Mutating an antibody Fv against a periplasmic heavy metal sensor

The starting design was an antibody Fv modelled on a largely helical periplasmic heavy metal sensor from Verrucomicrobiota. All structures and effects on binding were computed, with none measured in an experiment.

Target: MKKSLLFALALGAALACSPSTQAQEKKEGRGRQTVEERMKQLSEALKLTDEQKAKLEPILKEEGEKLRAIFGDANASREEKGKKMQEARKDIAAKVKAVLTPEQAEKYEKLQAEIAAKRKKQ

Starting design: VH: EVQLVQSGAEVKKPGDSLKISCKGSGYDFTEYYIGWVRQKPGKGLEWMGIINPRFSIIRYSPSSLGQVSISVDKSISTAYLQWSSLKASDTAMYYCARVFSIIFGSFPVERFDYWGQGTLVTVSS VL: QSVLTQPPSVSAAPGQKVTISCSGSNSNIRYYFVSWYQQLPETAPKLLIYEFGDRASGIPDRFSGSKSGTSATLGITGLQTGDEADYYCGTYDDSTETTVFGTGTKVTVL

The predicted pose of the binder on its target:
Amino acid sequence: MKKSLLFALALGAALACSPSTQAQEKKEGRGRQTVEERMKQLSEALKLTDEQKAKLEPILKEEGEKLRAIFGDANASREEKGKKMQEARKDIAAKVKAVLTPEQAEKYEKLQAEIAAKRKKQ
Amino acid sequence: EVQLVQSGAEVKKPGDSLKISCKGSGYDFTEYYIGWVRQKPGKGLEWMGIINPRFSIIRYSPSSLGQVSISVDKSISTAYLQWSSLKASDTAMYYCARVFSIIFGSFPVERFDYWGQGTLVTVSS
Amino acid sequence: QSVLTQPPSVSAAPGQKVTISCSGSNSNIRYYFVSWYQQLPETAPKLLIYEFGDRASGIPDRFSGSKSGTSATLGITGLQTGDEADYYCGTYDDSTETTVFGTGTKVTVL
Repeated sequence: MKKSLLFALALGAALACSPSTQAQEKKEGRGRQTVEERMKQLSEALKLTDEQKAKLEPILKEEGEKLRAIFGDANASREEKGKKMQEARKDIAAKVKAVLTPEQAEKYEKLQAEIAAKRKKQ
Repeated sequence: EVQLVQSGAEVKKPGDSLKISCKGSGYDFTEYYIGWVRQKPGKGLEWMGIINPRFSIIRYSPSSLGQVSISVDKSISTAYLQWSSLKASDTAMYYCARVFSIIFGSFPVERFDYWGQGTLVTVSS
Repeated sequence: QSVLTQPPSVSAAPGQKVTISCSGSNSNIRYYFVSWYQQLPETAPKLLIYEFGDRASGIPDRFSGSKSGTSATLGITGLQTGDEADYYCGTYDDSTETTVFGTGTKVTVL
């Protein structure tokens, strides 16, 4: 695959290029930057270990996709979207806290409350 | 009280360098992004780019990439927009704005909730 | 390519209602919050409407916002001469990972 000179001549077979980590993450292009910045925020606030970051990354991707799906539902009312958002945050929070220590989980809840307050200040 | 105070108007010639500033106060400067928006004479708002002041992660519009630099100095809560070589087409009003974004649940929330007063940049021979 | 299209102008008599459309796509308005901004003559833009049509602090309830599918709408009822301004929608576009603004609409009070 990386043998560009030889593979350039067999370019027709490049359609079946070997999977790389990035080629395997077809959905991750959308919202990748928001997940990365969210992770940096949480890591700084909670002092996450590398193992915790690895476990949290798919959960944060799920969080973003759930919110996107909720807000993209043309058939849901504003009130229904609000309720679904609260339920999704509760579900995600449970998953996040399962990766955290009790002390980190308490800080996480405070951080989420502060973000919610900032969102409503306008 | 949240405020964004921008540097004063500039009259420049093509080829001049320029750095304009935006000082934030009344909030934690590192908890919100700063966006730059230009408005050419008689035209609408055009997003130029955004910076996360905490991590200095920058994103440019296609028209701004390689044409201008966005930066921050966190120690004085100030964002900057900088040209190495101005063109006449850079004549515009330049606004900075505070942006609530991605710190909200891995979902982008795009609102420019507080705006600076603008910096008029005039580039003419 | 990420452009939010608005009518160039709308007008109505005092006390009447105007609506301003903002047309986007599945990469922006369909999924992401739309905000609306008012720019009075010779002033900086001001946030009017955000998220679920929530009004920014100090914005009267005669301003309203909604969206359906890939389009958003700003409504202004009880039109006043002080509402003469340019109005812009804005949202996130996930295909470019940028913020995009609408083309702008001038509101004229007859």

Numbering runs sequentially along each chain, without an antibody scheme. Heavy-chain CDR-H3 reached across several target helices, CDR-H2 lay along target Gln33 to Glu44, and the light-chain loops gathered around target Arg68, Phe71 and Arg78.

1. The first candidate changed heavy-chain Phe107 to Gln and light-chain Tyr31 to Met. The phenylalanine, in CDR-H3, had rested on target Leu67, Arg68 and Phe71, and the tyrosine, in CDR-L1, on Arg68 and Gly72. The result was a far poorer predicted binder. The pose shifted, glutamine only grazed Phe71, and methionine held just Arg68. A polar amide probably suited this mostly nonpolar patch badly.

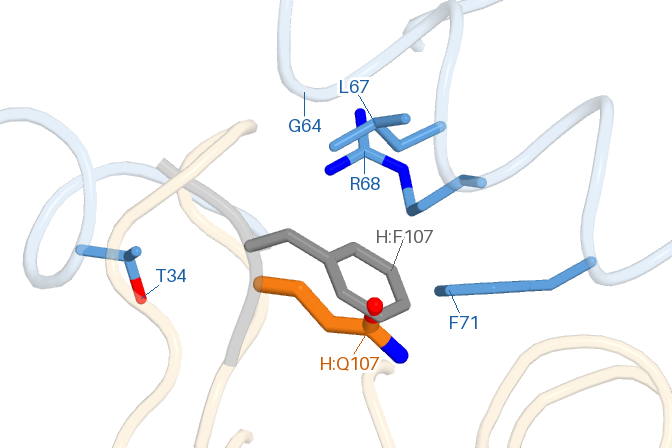
Heavy-chain Phe107 to Gln near target Leu67, Arg68 and Phe71, with the old side chain gray, the new one orange and target residues blue. The close-ups each come from a single predicted structure, whose polar contacts are dashed; the text counts only contacts that most of the models share.

2. Light-chain Arg30, hydrogen-bonded to the target Gly72 backbone, went to Ala, and light-chain Tyr31 to Leu. Predicted binding fell sharply. Both replacements made only glancing contact, and light-chain Tyr32 and Asp94 lost their bonds to target Arg68, suggesting that the surrounding polar network had loosened.

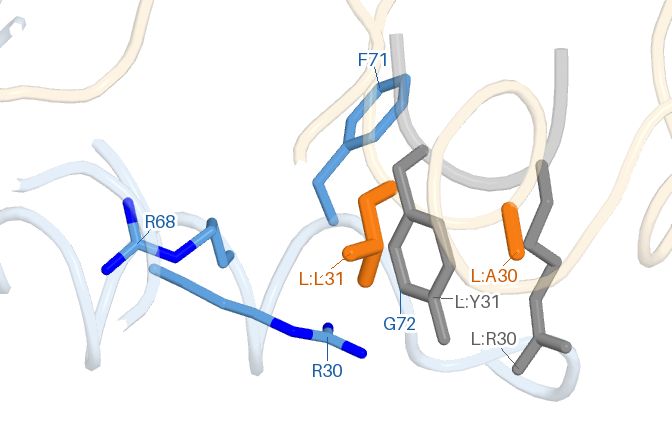
Light-chain Arg30 to Ala and Tyr31 to Leu, with target Arg68, Phe71 and Gly72.

3. Light-chain Tyr31 to Leu was paired with light-chain Glu97 to Asp, in CDR-L3, where glutamate had skimmed the target loop around Gln33. This was a poorer predicted binder. Aspartate settled against Gln33 and leucine against Arg68, but the same two bonds to Arg68 vanished, perhaps outweighing the gain.

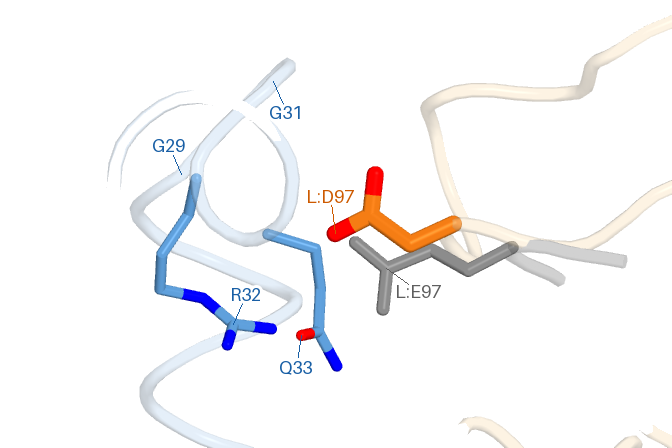
Light-chain Glu97 to Asp beside target Gly31, Arg32 and Gln33.

4. Heavy-chain Ile103, lightly touching target Arg38 and Gln41, became Leu, while light-chain Tyr31 became Gly. The candidate trailed the running best in predicted binding. Leucine made little contact, and glycine had no side chain to cover target Arg68 and Gly72, the likelier cost.

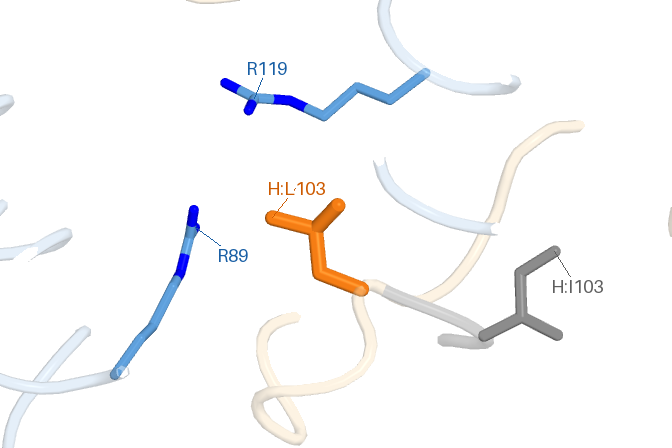
Heavy-chain Ile103 to Leu with target Arg89 and Arg119, the old binder overlaid on the new pose.

5. The mutations were heavy-chain Ile57 to Pro and Tyr114 to Phe. Isoleucine had leaned on target Glu37 and Lys40, and tyrosine had hydrogen-bonded to Gln122. Predicted binding was essentially unchanged, and the running best stayed. Neither replacement kept steady contact, but heavy-chain Arg111 and Asp113 made new contacts with Gln122, possibly compensating.

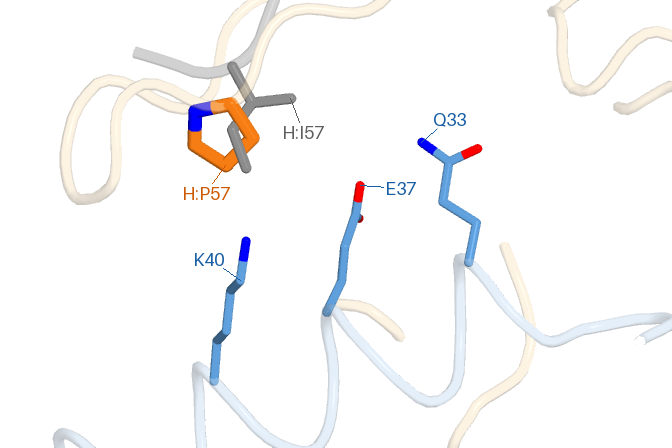
Heavy-chain Ile57 to Pro near target Glu37 and Lys40.

6. Heavy-chain Phe104, against target Met85 and Arg89, went to Leu, as did heavy-chain Ser106, which had hydrogen-bonded to Glu63. A poorer predicted binder resulted. The first leucine moved to target Arg38, Gln41 and Ile115, and the second met Leu67 and Arg89. The added packing may not have repaid the loss of a small polar residue.

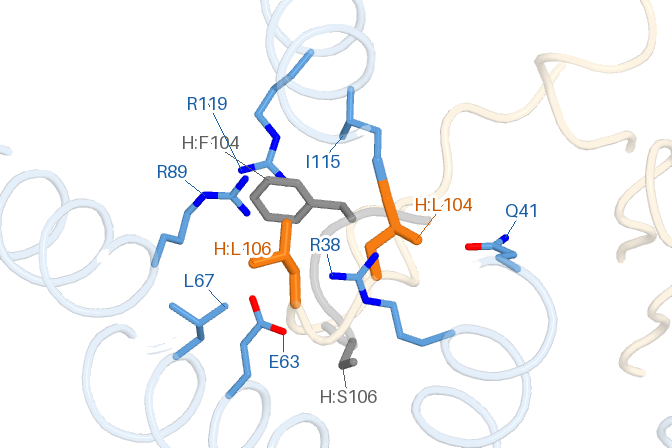
Heavy-chain Phe104 to Leu and Ser106 to Leu among target Arg38, Glu63, Leu67 and Arg89.

7. Heavy-chain Arg54 to Asn and light-chain Arg30 to Asn replaced residues bonded to target Glu44 and the Gly72 backbone, respectively. The pair gave a poorer predicted binder. The pose moved and both bonds disappeared, probably because asparagine lacks arginine's reach and charge.

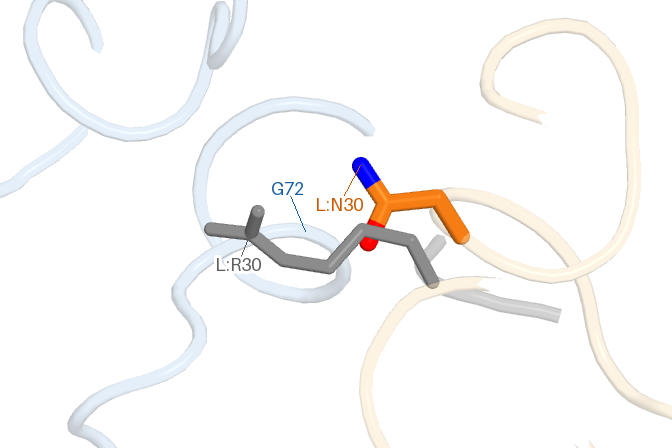
Light-chain Arg30 to Asn beside target Gly72.

8. Heavy-chain Gly105, loosely near target Arg38 and Glu63, became Glu, and heavy-chain Phe107, on the Leu67 patch, became Pro. Predicted binding declined. In a shifted pose, glutamate formed salt bridges with target Arg89 and Arg119, but light-chain Glu51 lost its own to Arg119, and proline covered only Leu67. The new charge pairs apparently could not offset those losses.

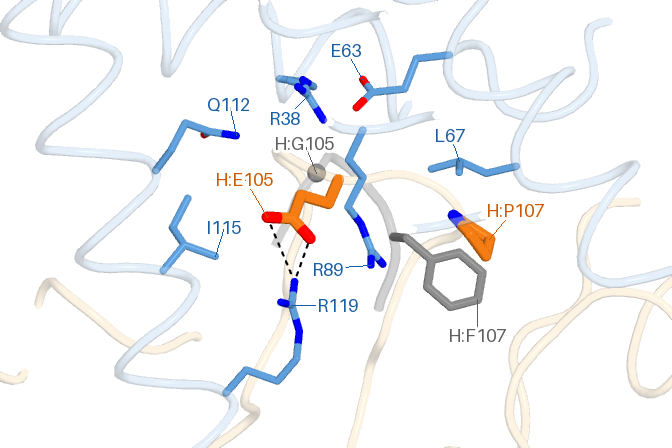
Heavy-chain Gly105 to Glu and Phe107 to Pro, with target Leu67, Arg89 and Arg119.

9. Heavy-chain Ile103, at the edge of contact, went to Val, and light-chain Tyr31 to Asp. This candidate was a poorer predicted binder. Valine remained marginal. Aspartate paired with target Arg30, but light-chain Arg30 came close to that same positive charge, and the bonds to target Gly72 and Arg68 broke, plausibly costing more than was gained.

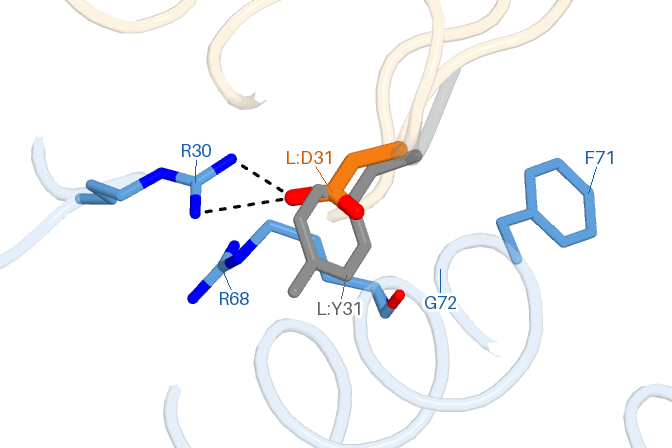
Light-chain Tyr31 to Asp with target Arg30, Arg68 and Gly72, the old binder overlaid on the new pose.

10. Heavy-chain Phe104 to Leu was combined with light-chain Phe52 to Met, in CDR-L2. The old rings had touched target Met85 and Arg89, and Phe71 and Arg78, respectively. This better predicted binder became the running best, carrying both mutations forward. Leucine lay against target Arg119, methionine preserved its predecessor's contacts, and heavy-chain Arg111 and Asp113 gained contacts with Gln122. A closer fit at the target's C-terminus may have helped, though neither mutation was isolated.

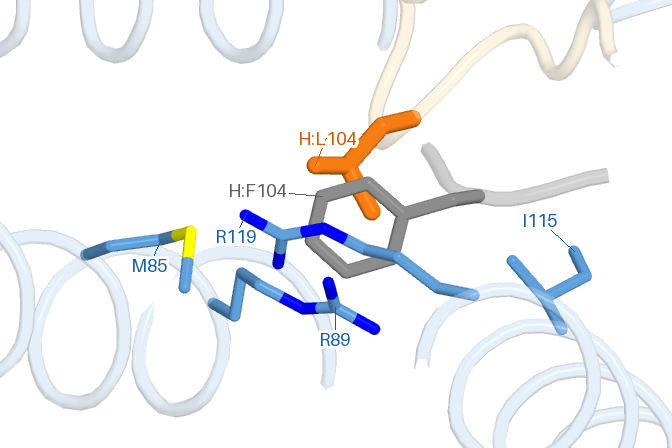
Heavy-chain Phe104 to Leu with target Met85, Arg89 and Arg119.

11. Light-chain Tyr31, on target Arg68 and Gly72, became Phe, and light-chain Glu51, salt-bridged to Arg119, became Lys. The outcome was a poorer predicted binder than the new running best. Phenylalanine kept the ring's contacts, whereas lysine turned to the target Gln122 backbone, and heavy-chain Phe100 and Arg111 also released Arg119. Charge reversal seemed the likelier cause.

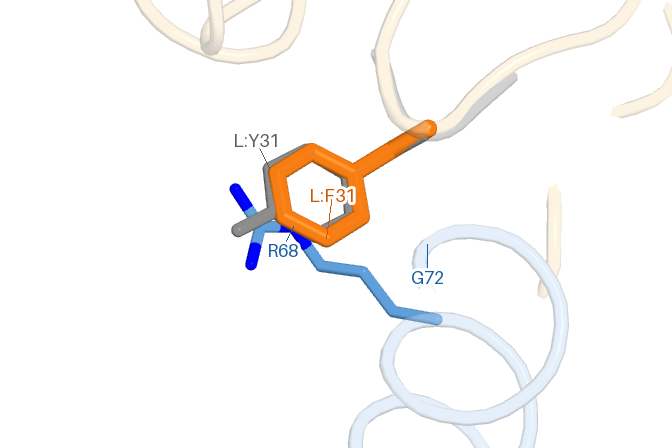
Light-chain Tyr31 to Phe against target Arg68 and Gly72.

12. Heavy-chain Phe107 to Val came with light-chain Tyr32 to Glu. Both old residues had touched target Arg68, by packing and hydrogen bonding respectively. The candidate was a much poorer predicted binder. The pose shifted, valine merely brushed Leu67, and glutamate found no steady partner despite its complementary charge. Valine was probably too short to span the patch.

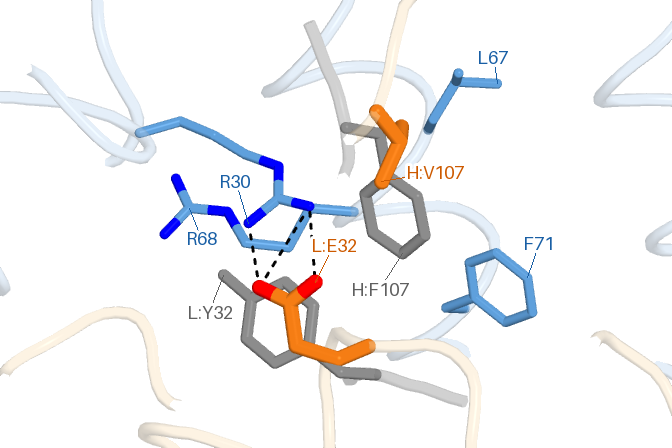
Heavy-chain Phe107 to Val and light-chain Tyr32 to Glu, with target Leu67, Arg68 and Phe71.

13. Heavy-chain Ser106, by now touching target Thr34, Val35 and Leu60, went to Thr, and light-chain Tyr31 to Gln. Predicted binding weakened. Threonine hydrogen-bonded to target Arg68 and glutamine to target Arg30, but light-chain Tyr32 and Asp94 released Arg68, and heavy-chain Phe107 left Phe71. The new bonds may have displaced more useful contacts.

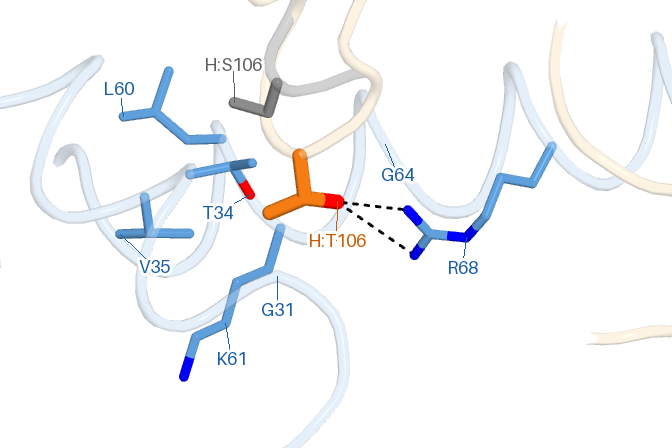
Heavy-chain Ser106 to Thr among target Thr34, Val35, Leu60 and Arg68.

14. Heavy-chain Phe107 to Pro was tried with light-chain Tyr92 to Phe, where tyrosine had grazed target Thr34. They made a far poorer predicted binder. The light-chain contact stayed faint, while proline again reached only target Leu67 and the pose moved, pointing to the missing heavy-chain ring.

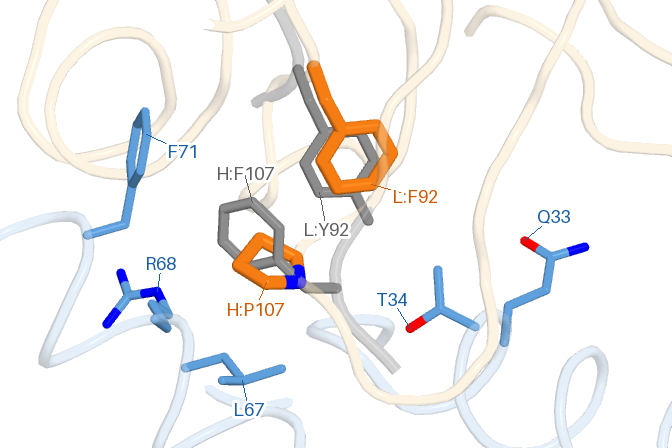
Heavy-chain Phe107 to Pro and light-chain Tyr92 to Phe, with target Thr34, Leu67 and Phe71.

15. Heavy-chain Arg59, resting on target Gln33, became Ile, and heavy-chain Phe107, on the Leu67 patch, became Tyr. The candidate was a better predicted binder, and both mutations entered the running best. Tyrosine retained the ring's contacts. Isoleucine met target Gly31 and Arg32, and heavy-chain Tyr33, Ile50 and Ser101 also engaged Arg32. Removing a positive charge may have let that arginine approach, though the mutations' effects could not be separated.

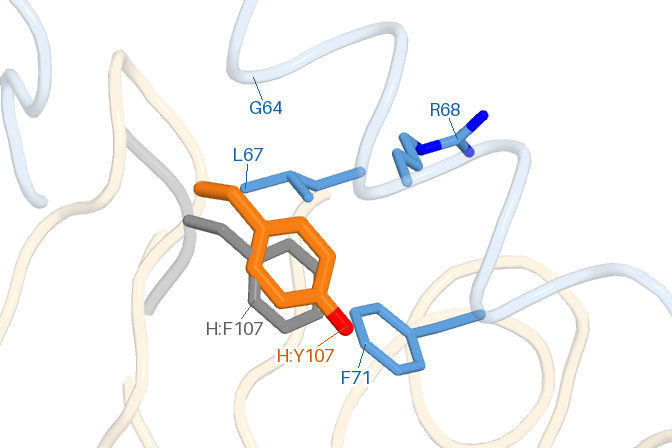
Heavy-chain Phe107 to Tyr against target Leu67, Arg68 and Phe71.

16. Heavy-chain Tyr107, covering that patch, went to Arg, and light-chain Tyr32 to Phe removed the hydroxyl of a residue hydrogen-bonded to target Arg68. Predicted binding dropped steeply. No reliable pose emerged, so contacts could not explain the result, although repulsion from Arg68 was plausible.

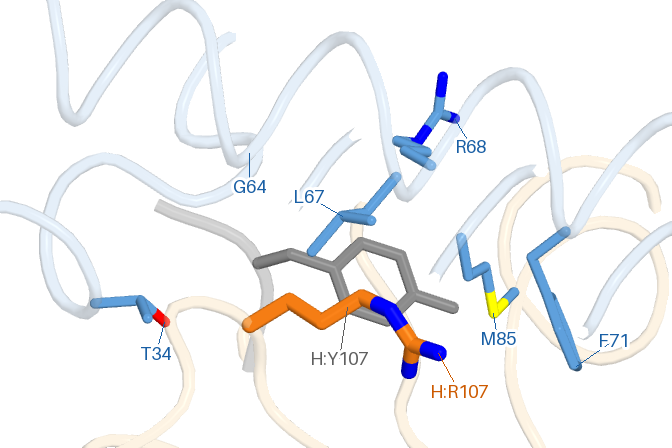
Heavy-chain Tyr107 to Arg with target Leu67, Arg68 and Phe71.

Candidate 15 was the best overall, a far better predicted binder than the start, with a confidently modelled interface. It carried heavy-chain Arg59 to Ile, Phe104 to Leu and Phe107 to Tyr, plus light-chain Phe52 to Met.

Final design: VH: EVQLVQSGAEVKKPGDSLKISCKGSGYDFTEYYIGWVRQKPGKGLEWMGIINPRFSIIIYSPSSLGQVSISVDKSISTAYLQWSSLKASDTAMYYCARVFSIILGSYPVERFDYWGQGTLVTVSS VL: QSVLTQPPSVSAAPGQKVTISCSGSNSNIRYYFVSWYQQLPETAPKLLIYEMGDRASGIPDRFSGSKSGTSATLGITGLQTGDEADYYCGTYDDSTETTVFGTGTKVTVL

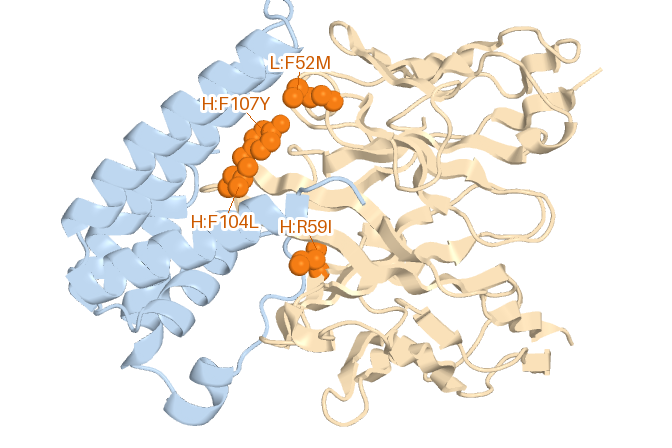
The final complex, with the target pale blue, the binder pale orange and side chains differing from the start as orange spheres.

Although mutations always came in pairs, the predictions favored an aromatic ring at heavy-chain 107 across target Leu67, Arg68 and Phe71. Around Arg68 and Gly72, they favored keeping light-chain Arg30, Tyr31, Tyr32 and Asp94. They also favored complementary charges: light-chain Glu51 for target Arg119 and heavy-chain Arg54 for Glu44. Flexible or aliphatic nonpolar residues suited light-chain 52 and heavy-chain 59 and 104, with glycine and serine retained at heavy-chain 105 and 106. The changes to avoid were nonaromatic residues at heavy-chain 107, charge reversal beside target Arg119, and new polar contacts gained at the expense of the network around Arg68.